# Reading a minibinder interface on the Immunity MXAN-0049 protein domain

The surface this minibinder covers consists mostly of strands and loops, with a few helical residues, and it mixes charged side chains with aromatic and aliphatic ones. It belongs to the Immunity MXAN-0049 protein domain-containing protein from Eubacteriales, and the sequence shown may be one domain of it.

Target sequence: MKYYKLIYDYENDDDFIGSLAKETFGVDQYDVTKGELVKGWNDNISFIYNPDEGNVYSDYLSNNYGWFTVSKKFQQEMKEVVQNSVQYLPIKIINSKNNGEELNYKVANVITVIDALDLDNSVYDIFELDDEKIFSVEKYALKKNIVDGYNIFKLKDDTIPIFVSEKFKNIIDNSKMTGFRFLEVRVV

Starting binder, 67 residues: SIKEFIKTLIDAINTKPFQSERQTKKIVKIQKKKITEKTRERIIEILKELASKNPELADLYIEELEK

Structure prediction before any mutation:
């Protein structure tokens, strides 16, 4: 089974909306990237966009917080493959020109975290910052026996990136959902 | 946190061929207010070491941090 790092599709996004955090009620950008269930979410959290800079909604919606913000179509089509691995968090997307609100988008907070990184077969760097080591993987290798059976997950000790199965990718491709890019990772 | 911020920048350099300049400037401005000058200078050093992987994005991050 192939596995992929999931990212926003920056190459094919000429007309797609790029949104900016507007009001987050004290939620930090990185409160949603820890691979942990978020508590006390405010449903009025909002992002805003300028339609002169992009006016087409994509199924993975670009934003300056890098949150995995997904369309209702994603939420419906991916239900069985994501199961309990995703906590959906409501947000508002606001058109800056007319103040129109789009309410069907949600942040897909990935809360399944597995210890699947194979450091020996990965390419990585270590940097020091403020007496801490910053671990940075350039090329991921994942342990086959650990990833088997998972369709969307994060890595223990490196929870910012999202990884997905070929099964996940095929549903996105067959449904022609937009804004997704998949970078194949080695499975050992 | 500062650690997560720099990890996000490094991840972007390693994976994203293009990124919205406006979105990038906005998040750097927000996070820059939360860090010391010493930490900012160290982040710039790390970005310079990684610049060859994505020179345009690294330069954008460095310019915004230096403002």
């Amino acid at each position: 089974m192939k596995y992929y790092k999931l990212i926003y599709d920056y190459e094919n996004d000429d007309d797609f909306i790029g949104s900016l955090a507007k009001e987050t009620f004290g939620v930090d950008q990185y409160d949603v990237t820890k691979g942990e269930l978020v508590k006390g979410w405010n449903d009025n959290i909002s992002f805003i966009y300028n339609p002169d800079e992009g006016n087409v909604y994509s199924d993975y919606l670009s934003n300056n917080y890098g949150w995995f913000t997904v369309s209702k179509k994603f939420q419906q089509e991916m239900k069985e493959v994501v199961q309990n691995s995703v906590q959906y968090l409501p947000i508002k997307i606001i058109n800056s020109k007319n103040n129109g609100e789009e309410l069907n988008y949600k942040v897909a907070n990935v809360i399944t975290v597995i210890d699947a990184l194979d450091l020996d077969n990965s390419v990585y760097d270590i940097f020091e910052l403020d007496d801490e080591k910053i671990f940075s993987v350039e090329k991921y290798a994942l342990k086959k026996n650990i990833v088997d059976g998972y369709n969307i997950f994060k890595l223990k000790d490196d929870t910012i990136p999202i990884f997905v199965s070929e099964k996940f990718k095929n549903i996105i491709d067959n449904s022609k959902m937009t804004g997704f890019r998949f970078l194949e990772v080695r499975v050992v | 946190s500062i650690k997560e911020f720099i990890k996000t920048l490094i991840d972007a350099i390693n994976t994203k061929p293009f990124q919205s300049e406006r979105q990038t400037k906005k998040i750097v401005k927000i996070q820059k207010k939360k860090i010391t000058e010493k930490t900012r200078e160290r982040i710039i050093e790390i970005l310079k070491e990684l610049a060859s992987k994505n020179p345009e994005l690294a330069d954008l991050y460095i310019e915004e941090l230096e403002k």

All structures and outcomes here are computed predictions, and none has been checked by experiment. Each variant is compared with the baseline, meaning the best design so far, and mutations always refer to the binder.

## K to V at position 26

What happens when K to V at position 26 puts a short, branched side chain in helix 2?

Result: Predicted binding is about the same, and the baseline stays. K26 rests against target L20, while V26 touches both L20 and N64. Nearby, binder I27 loses contact with target Q29 and Y65, so gains and losses may cancel.

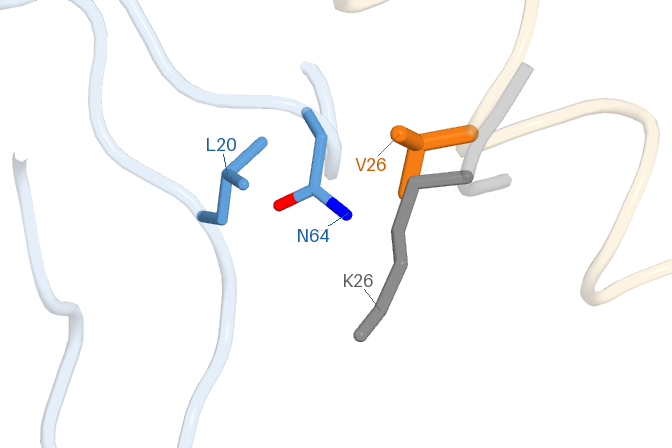
K to V at position 26, with the old side chain gray, the new one orange, and target L20 and N64 blue. Here and below, any dashes link polar atoms that lie close in one sampled model; the text counts only contacts that most of the models share.

## R to K at position 42

Does R to K at position 42, exchanging one positive residue for another in helix 3, matter?

Result: Modelled binding hardly moves, so R42 remains. Arginine hydrogen-bonds to the backbone of target E128 and leans on L129. Lysine keeps only the L129 contact, which suggests that the hydrogen bond adds little.

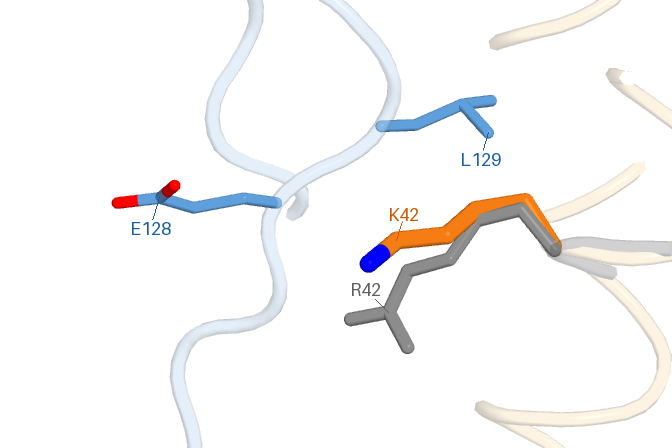
R to K at position 42, beside target E128 and L129.

## K to Y at position 53

How does helix 3 take an aromatic ring, with K to Y at position 53?

Result: The mutation is predicted to diminish binding and is dropped. K53 forms salt bridges with target D125 and E138, which a neutral tyrosine cannot do. Lost charge pairing is a plausible cause, although the variant cannot be placed reliably on the target.

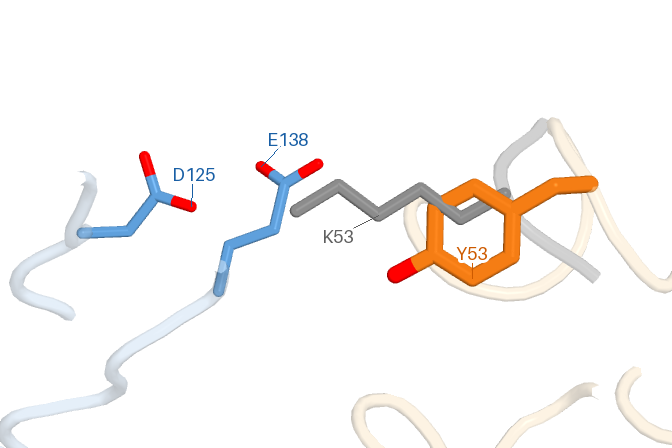
K to Y at position 53, with the variant laid onto the earlier design's pose near target D125 and E138.

## T to Q at position 39

What does a longer polar side chain do in helix 3, with T to Q at position 39?

Result: This change is predicted to boost binding, and Q39 enters the baseline. Both residues hydrogen-bond to target D130. Elsewhere, binder I2 meets target L129 and binder N14 meets target V137, while binder Q23 loses target S19 and L20. Glutamine's reach may let the binder settle differently while still holding D130.

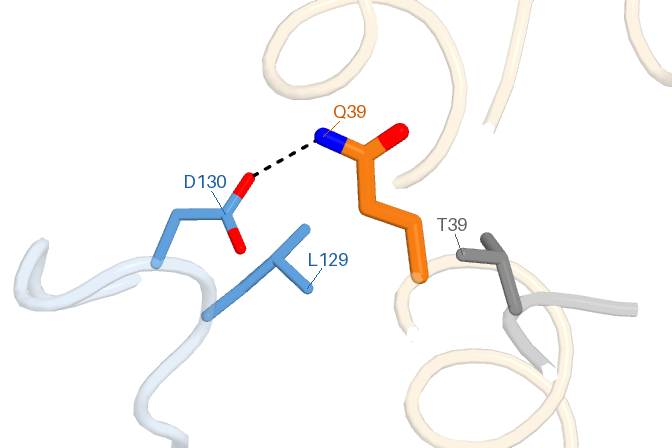
T to Q at position 39, with target L129 and D130.

## K to R at position 3

In helix 1, what follows from K to R at position 3?

Result: Expected binding stays level, and K3 is retained. Arginine keeps lysine's contact with target I134 but gives up the salt bridge to E132. Binder K7 gains one with target D158, possibly in compensation.

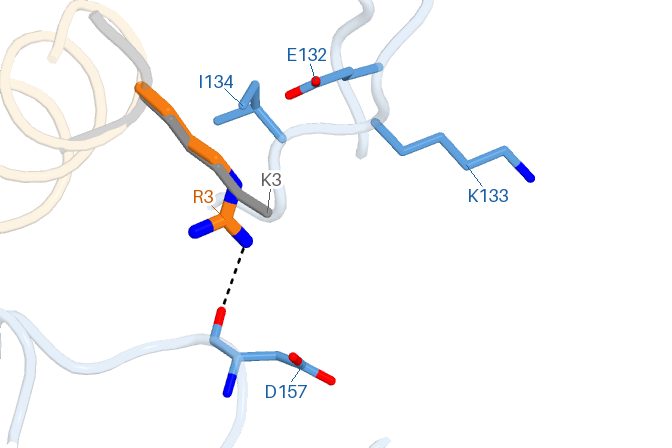
K to R at position 3, among target E132, K133, I134 and D157.

## K to T at position 7, N to E at position 14, I to R at position 46

How do K to T at position 7 and N to E at position 14, in helix 1, combine with I to R at position 46, in helix 3?

Result: Together they are predicted to diminish binding, and none is kept. In the baseline, K7 hydrogen-bonds to the backbone of target D157, binder N14 bonds to target S136 and the V137 backbone, and binder I46 lies against target F127. The variant has no dependable modelled position. A negative charge beside target E138 or a positive one replacing nonpolar packing could be unfavorable, but no single mutation can be blamed.

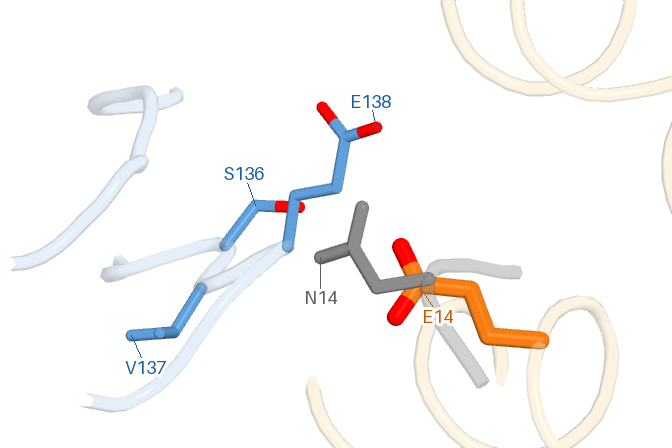
N to E at position 14, with target S136, V137 and E138.

## I to M at position 27

What comes of I to M at position 27, which makes a hydrophobic side chain in helix 2 longer and unbranched?

Result: Methionine is predicted to boost binding greatly and joins the baseline. I27 sits against target N64, whereas M27 only grazes target Q29, Y30 and N64, so its own contacts do not explain the gain. Binder T8 acquires a hydrogen bond to target Y30, and binder Q23 recovers its hold on the target's S19 backbone and L20. The flexible side chain may allow these residues to seat better.

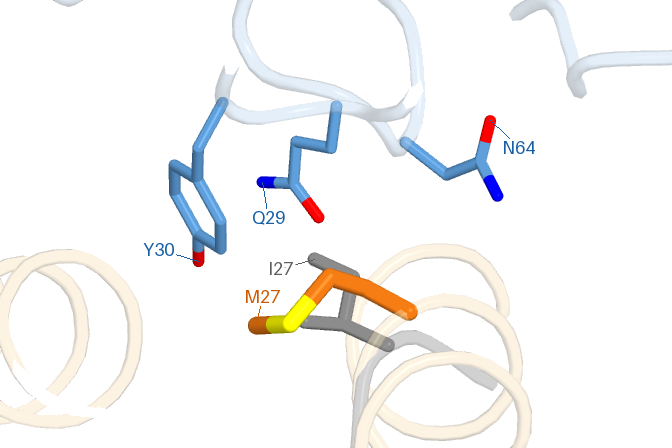
I to M at position 27, near target Q29, Y30 and N64.

## S to W at position 1, K to R at position 3, E to W at position 4

How does the binder's N-terminal end respond to S to W at position 1, K to R at position 3 and E to W at position 4?

Result: The trio is predicted to diminish binding sharply and is set aside. S1 only brushes the target, while W1 lies on target Y30. W4 keeps E4's contacts with target Y30 and I160 and adds K34 and T159. However, binder T8 loses target Y30 altogether, and binder R3 lacks the bridge to target E132. Since R3 alone was neutral on an earlier baseline, crowding by the tryptophans is the likelier cause.

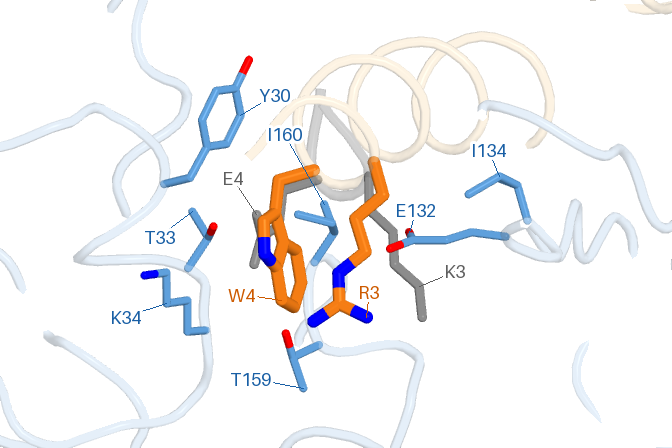
E to W at position 4 and K to R at position 3, with target residues including Y30, K34, E132, I134 and I160.

## T to V at position 8

What if T to V at position 8 replaces a hydroxyl with a methyl in helix 1?

Result: Valine is predicted to diminish binding, so T8 stays. V8 still touches target Y30 and also reaches I160, but it cannot make threonine's hydrogen bond to Y30. The two side chains are similar in shape, which points to that bond as the important difference.

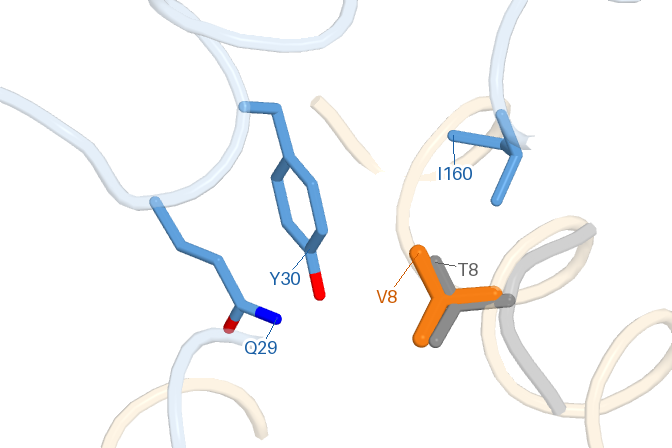
T to V at position 8, with target Q29, Y30 and I160.

## D to W at position 11

Further along helix 1, what is the effect of D to W at position 11?

Result: Predicted binding is greatly diminished, and the baseline keeps D11. Aspartate forms a salt bridge with target K5 and touches I160. Tryptophan contacts target I7, I160 and P161, but this wider nonpolar contact apparently cannot make up for the lost charge pair or the added bulk.

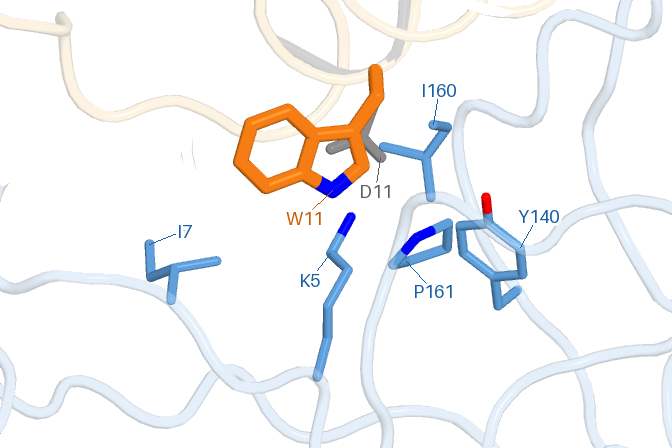
D to W at position 11, among target K5, I7, Y140, I160 and P161.

## I to V at position 46

What does removing one carbon do, with I to V at position 46 in helix 3?

Result: The mutation is predicted to diminish binding severely and is not carried forward. Both residues touch target F127, so the contacts do not account for the drop. Valine may fit less snugly against the ring.

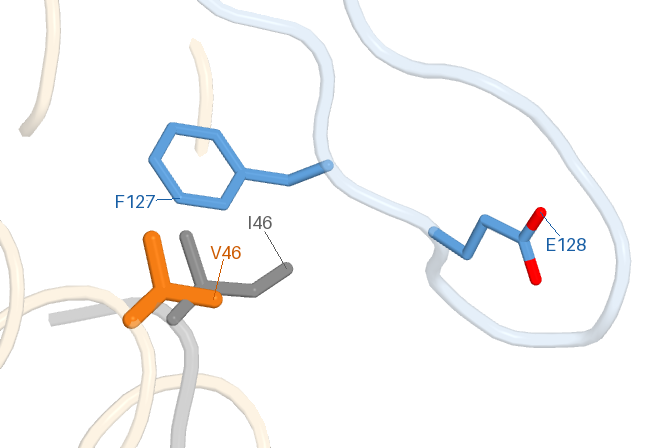
I to V at position 46, beside target F127 and E128.

## F to L at position 5, D to S at position 11, Q to R at position 31

How do helices 1 and 2 fare with F to L at position 5, D to S at position 11 and Q to R at position 31?

Result: This combination is predicted to diminish binding greatly, leaving the baseline in place. L5 keeps phenylalanine's contact with target Y30, but binder S11 has no salt bridge to target K5. Binder Q31 hydrogen-bonds to target Q29 and touches Y30, whereas its replacement merely skims target Y65. The bond from binder T8 to target Y30 also disappears, as do those from binder R22 and Q23 to target E53 and S19. Any of these losses could contribute.

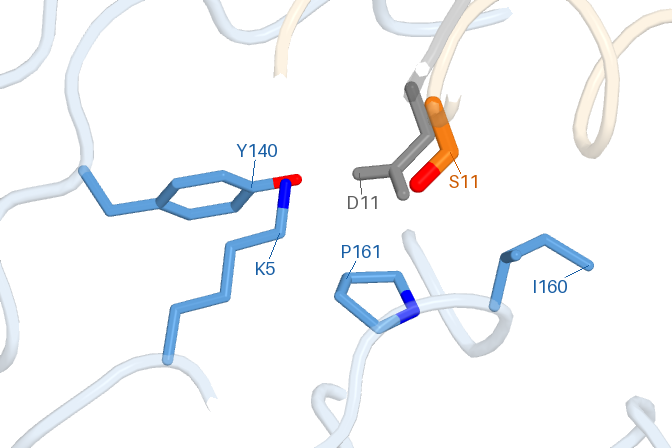
D to S at position 11, with target K5, Y140, I160 and P161.

## I to Y at position 2

At the start of helix 1, does I to Y at position 2 make a difference?

Result: Computed binding is essentially unchanged, and the mutation is not adopted. Either residue rests on target L129. Binder Q39 loses its hydrogen bond to target D130, which suggests that this bond is dispensable here.

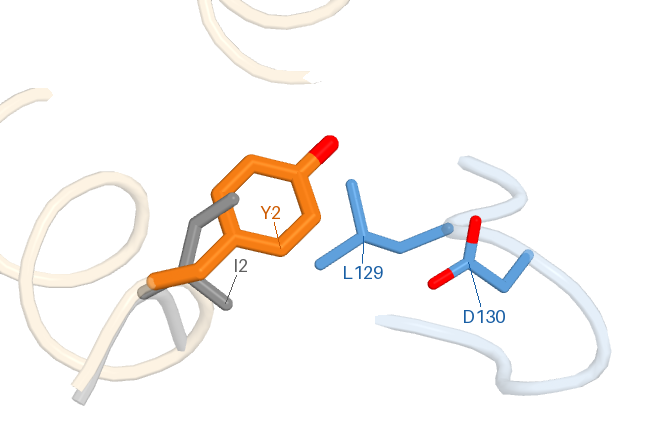
I to Y at position 2, near target L129 and D130.

## I to A at position 2, Q to V at position 19, R to K at position 22

What happens with I to A at position 2 in helix 1, Q to V at position 19 in the following loop and R to K at position 22 in helix 2?

Result: The set is predicted to boost binding, and all three enter the baseline. A2 and V19 only graze target L129 and Y10, respectively, where their predecessors sit in closer contact. K22 preserves the salt bridge to target E53. Binder E4 gains a bridge to target K34, and binder Q23 and K26 reach target S62 and N64. Smaller side chains may ease the overall fit, but the credit cannot be divided.

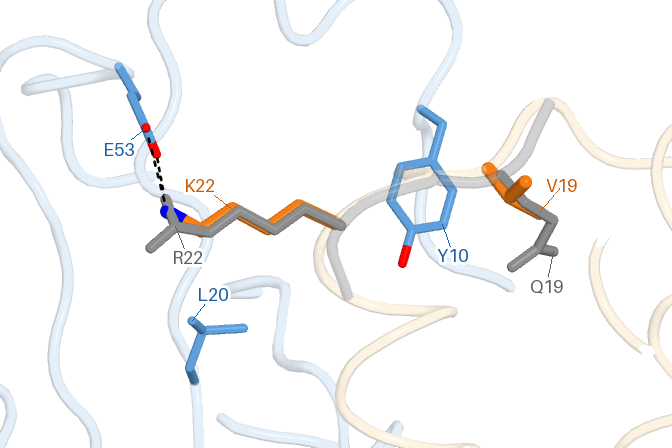
R to K at position 22 and Q to V at position 19, with target Y10, L20 and E53.

## E to D at position 4

How does a shorter acid behave in helix 1, with E to D at position 4?

Result: Binding is predicted to hold steady, and E4 remains. Aspartate keeps the contact with target Y30 but loses the salt bridge to K34, so that bridge seems to contribute little by itself.

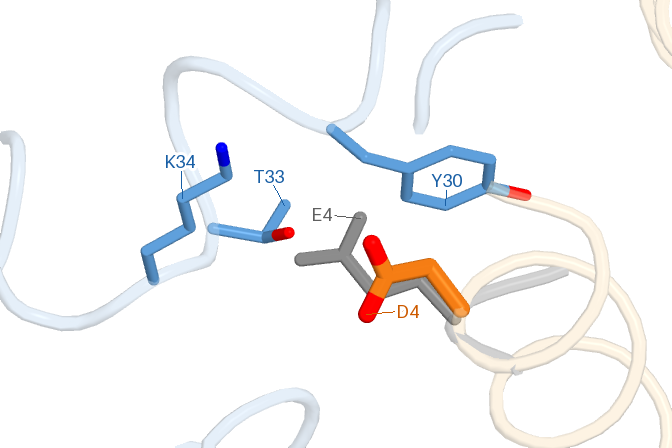
E to D at position 4, beside target Y30, T33 and K34.

## F to Q at position 18

What does F to Q at position 18 do in the loop between helices 1 and 2?

Result: No appreciable change in binding is predicted, so the baseline stands. F18 lies against target E11, while glutamine only brushes target Y10 and E11. The ring's contact appears to be a minor one.

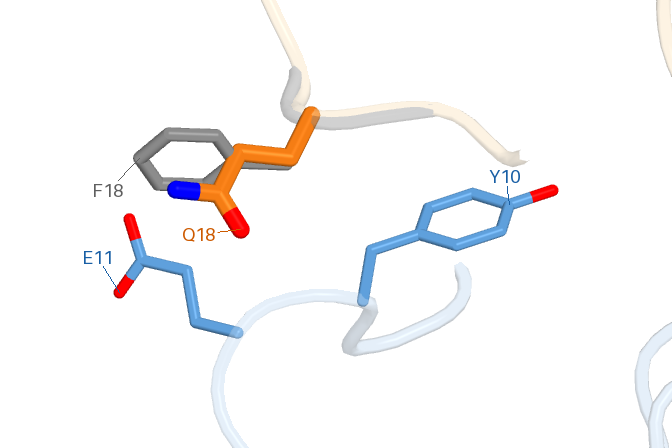
F to Q at position 18, with target Y10 and E11.

## T to S at position 15, R to K at position 42, D to E at position 59

Across helices 1, 3 and 4, what do T to S at position 15, R to K at position 42 and D to E at position 59 add up to?

Result: Modelled binding is much the same, and none is retained. Serine preserves threonine's hydrogen bond to target K5, though its packing shifts from target I7 to K5. Binder K42 again lacks the bond to the backbone of target E128, and neither acid at position 59 makes lasting contact with the target.

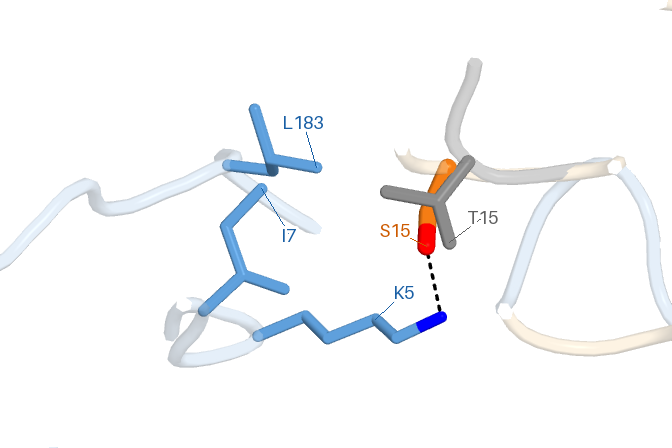
T to S at position 15, near target K5, I7 and L183.

## E to D at position 4, F to Y at position 5, Q to F at position 23

What follows from E to D at position 4 and F to Y at position 5, in helix 1, with Q to F at position 23, in helix 2?

Result: These mutations are predicted to diminish binding steeply and are discarded. Q23 hydrogen-bonds to target S62 and the S19 backbone while nestling against L20, N63 and N64, but phenylalanine finds no stable partner. Binder Y5 scarcely reaches target Y30, and binder T8 loses its bond to that residue. D4 again loses target K34, but it is neutral alone, so suspicion falls on the other two mutations without separating them.

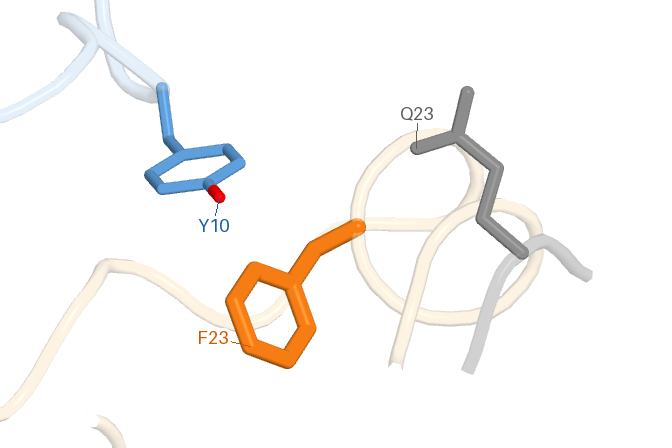
Q to F at position 23, with the old binder laid onto the new pose near target Y10.

## The best design and what the target favors

The best design carries I to A at position 2, Q to V at position 19, R to K at position 22, I to M at position 27 and T to Q at position 39. Together these are predicted to boost binding greatly over the start, and the interface is modelled with confidence.

Final binder: SAKEFIKTLIDAINTKPFVSEKQTKKMVKIQKKKITEKQRERIIEILKELASKNPELADLYIEELEK

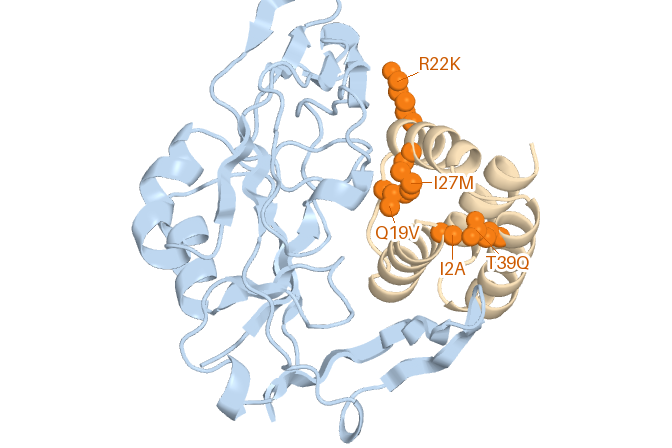
The final complex, with the target pale blue, the binder pale orange and side chains that differ from the start as orange spheres.

In helix 1, the predictions favor compact polar side chains with specific partners: threonine at position 8 to hydrogen-bond with target Y30, and aspartate at 11 to pair with target K5. In helix 2, they favor flexible methionine over isoleucine at 27. In helix 3, they favor glutamine at 39 near target D130, isoleucine at 46 against target F127, and lysine at 53 beside target D125 and E138. Binder F5 on target Y30 and the hydrogen-bonding amides at 14, 23 and 31 also look worth keeping, though they are changed only in groups. The same caution applies to the smaller residues favored at 2, 19 and 22.

Conservative swaps at binder positions 3, 4, 15 and 42 appear tolerated, as do broader changes at 2 and 18. The predictions argue against tryptophan at 11 or at 1 and 4 together, against shortening I46, and against trading the charge at 53 for tyrosine. They also disfavor changes that break the hydrogen bond between binder T8 and target Y30, even when new nonpolar contacts come in exchange.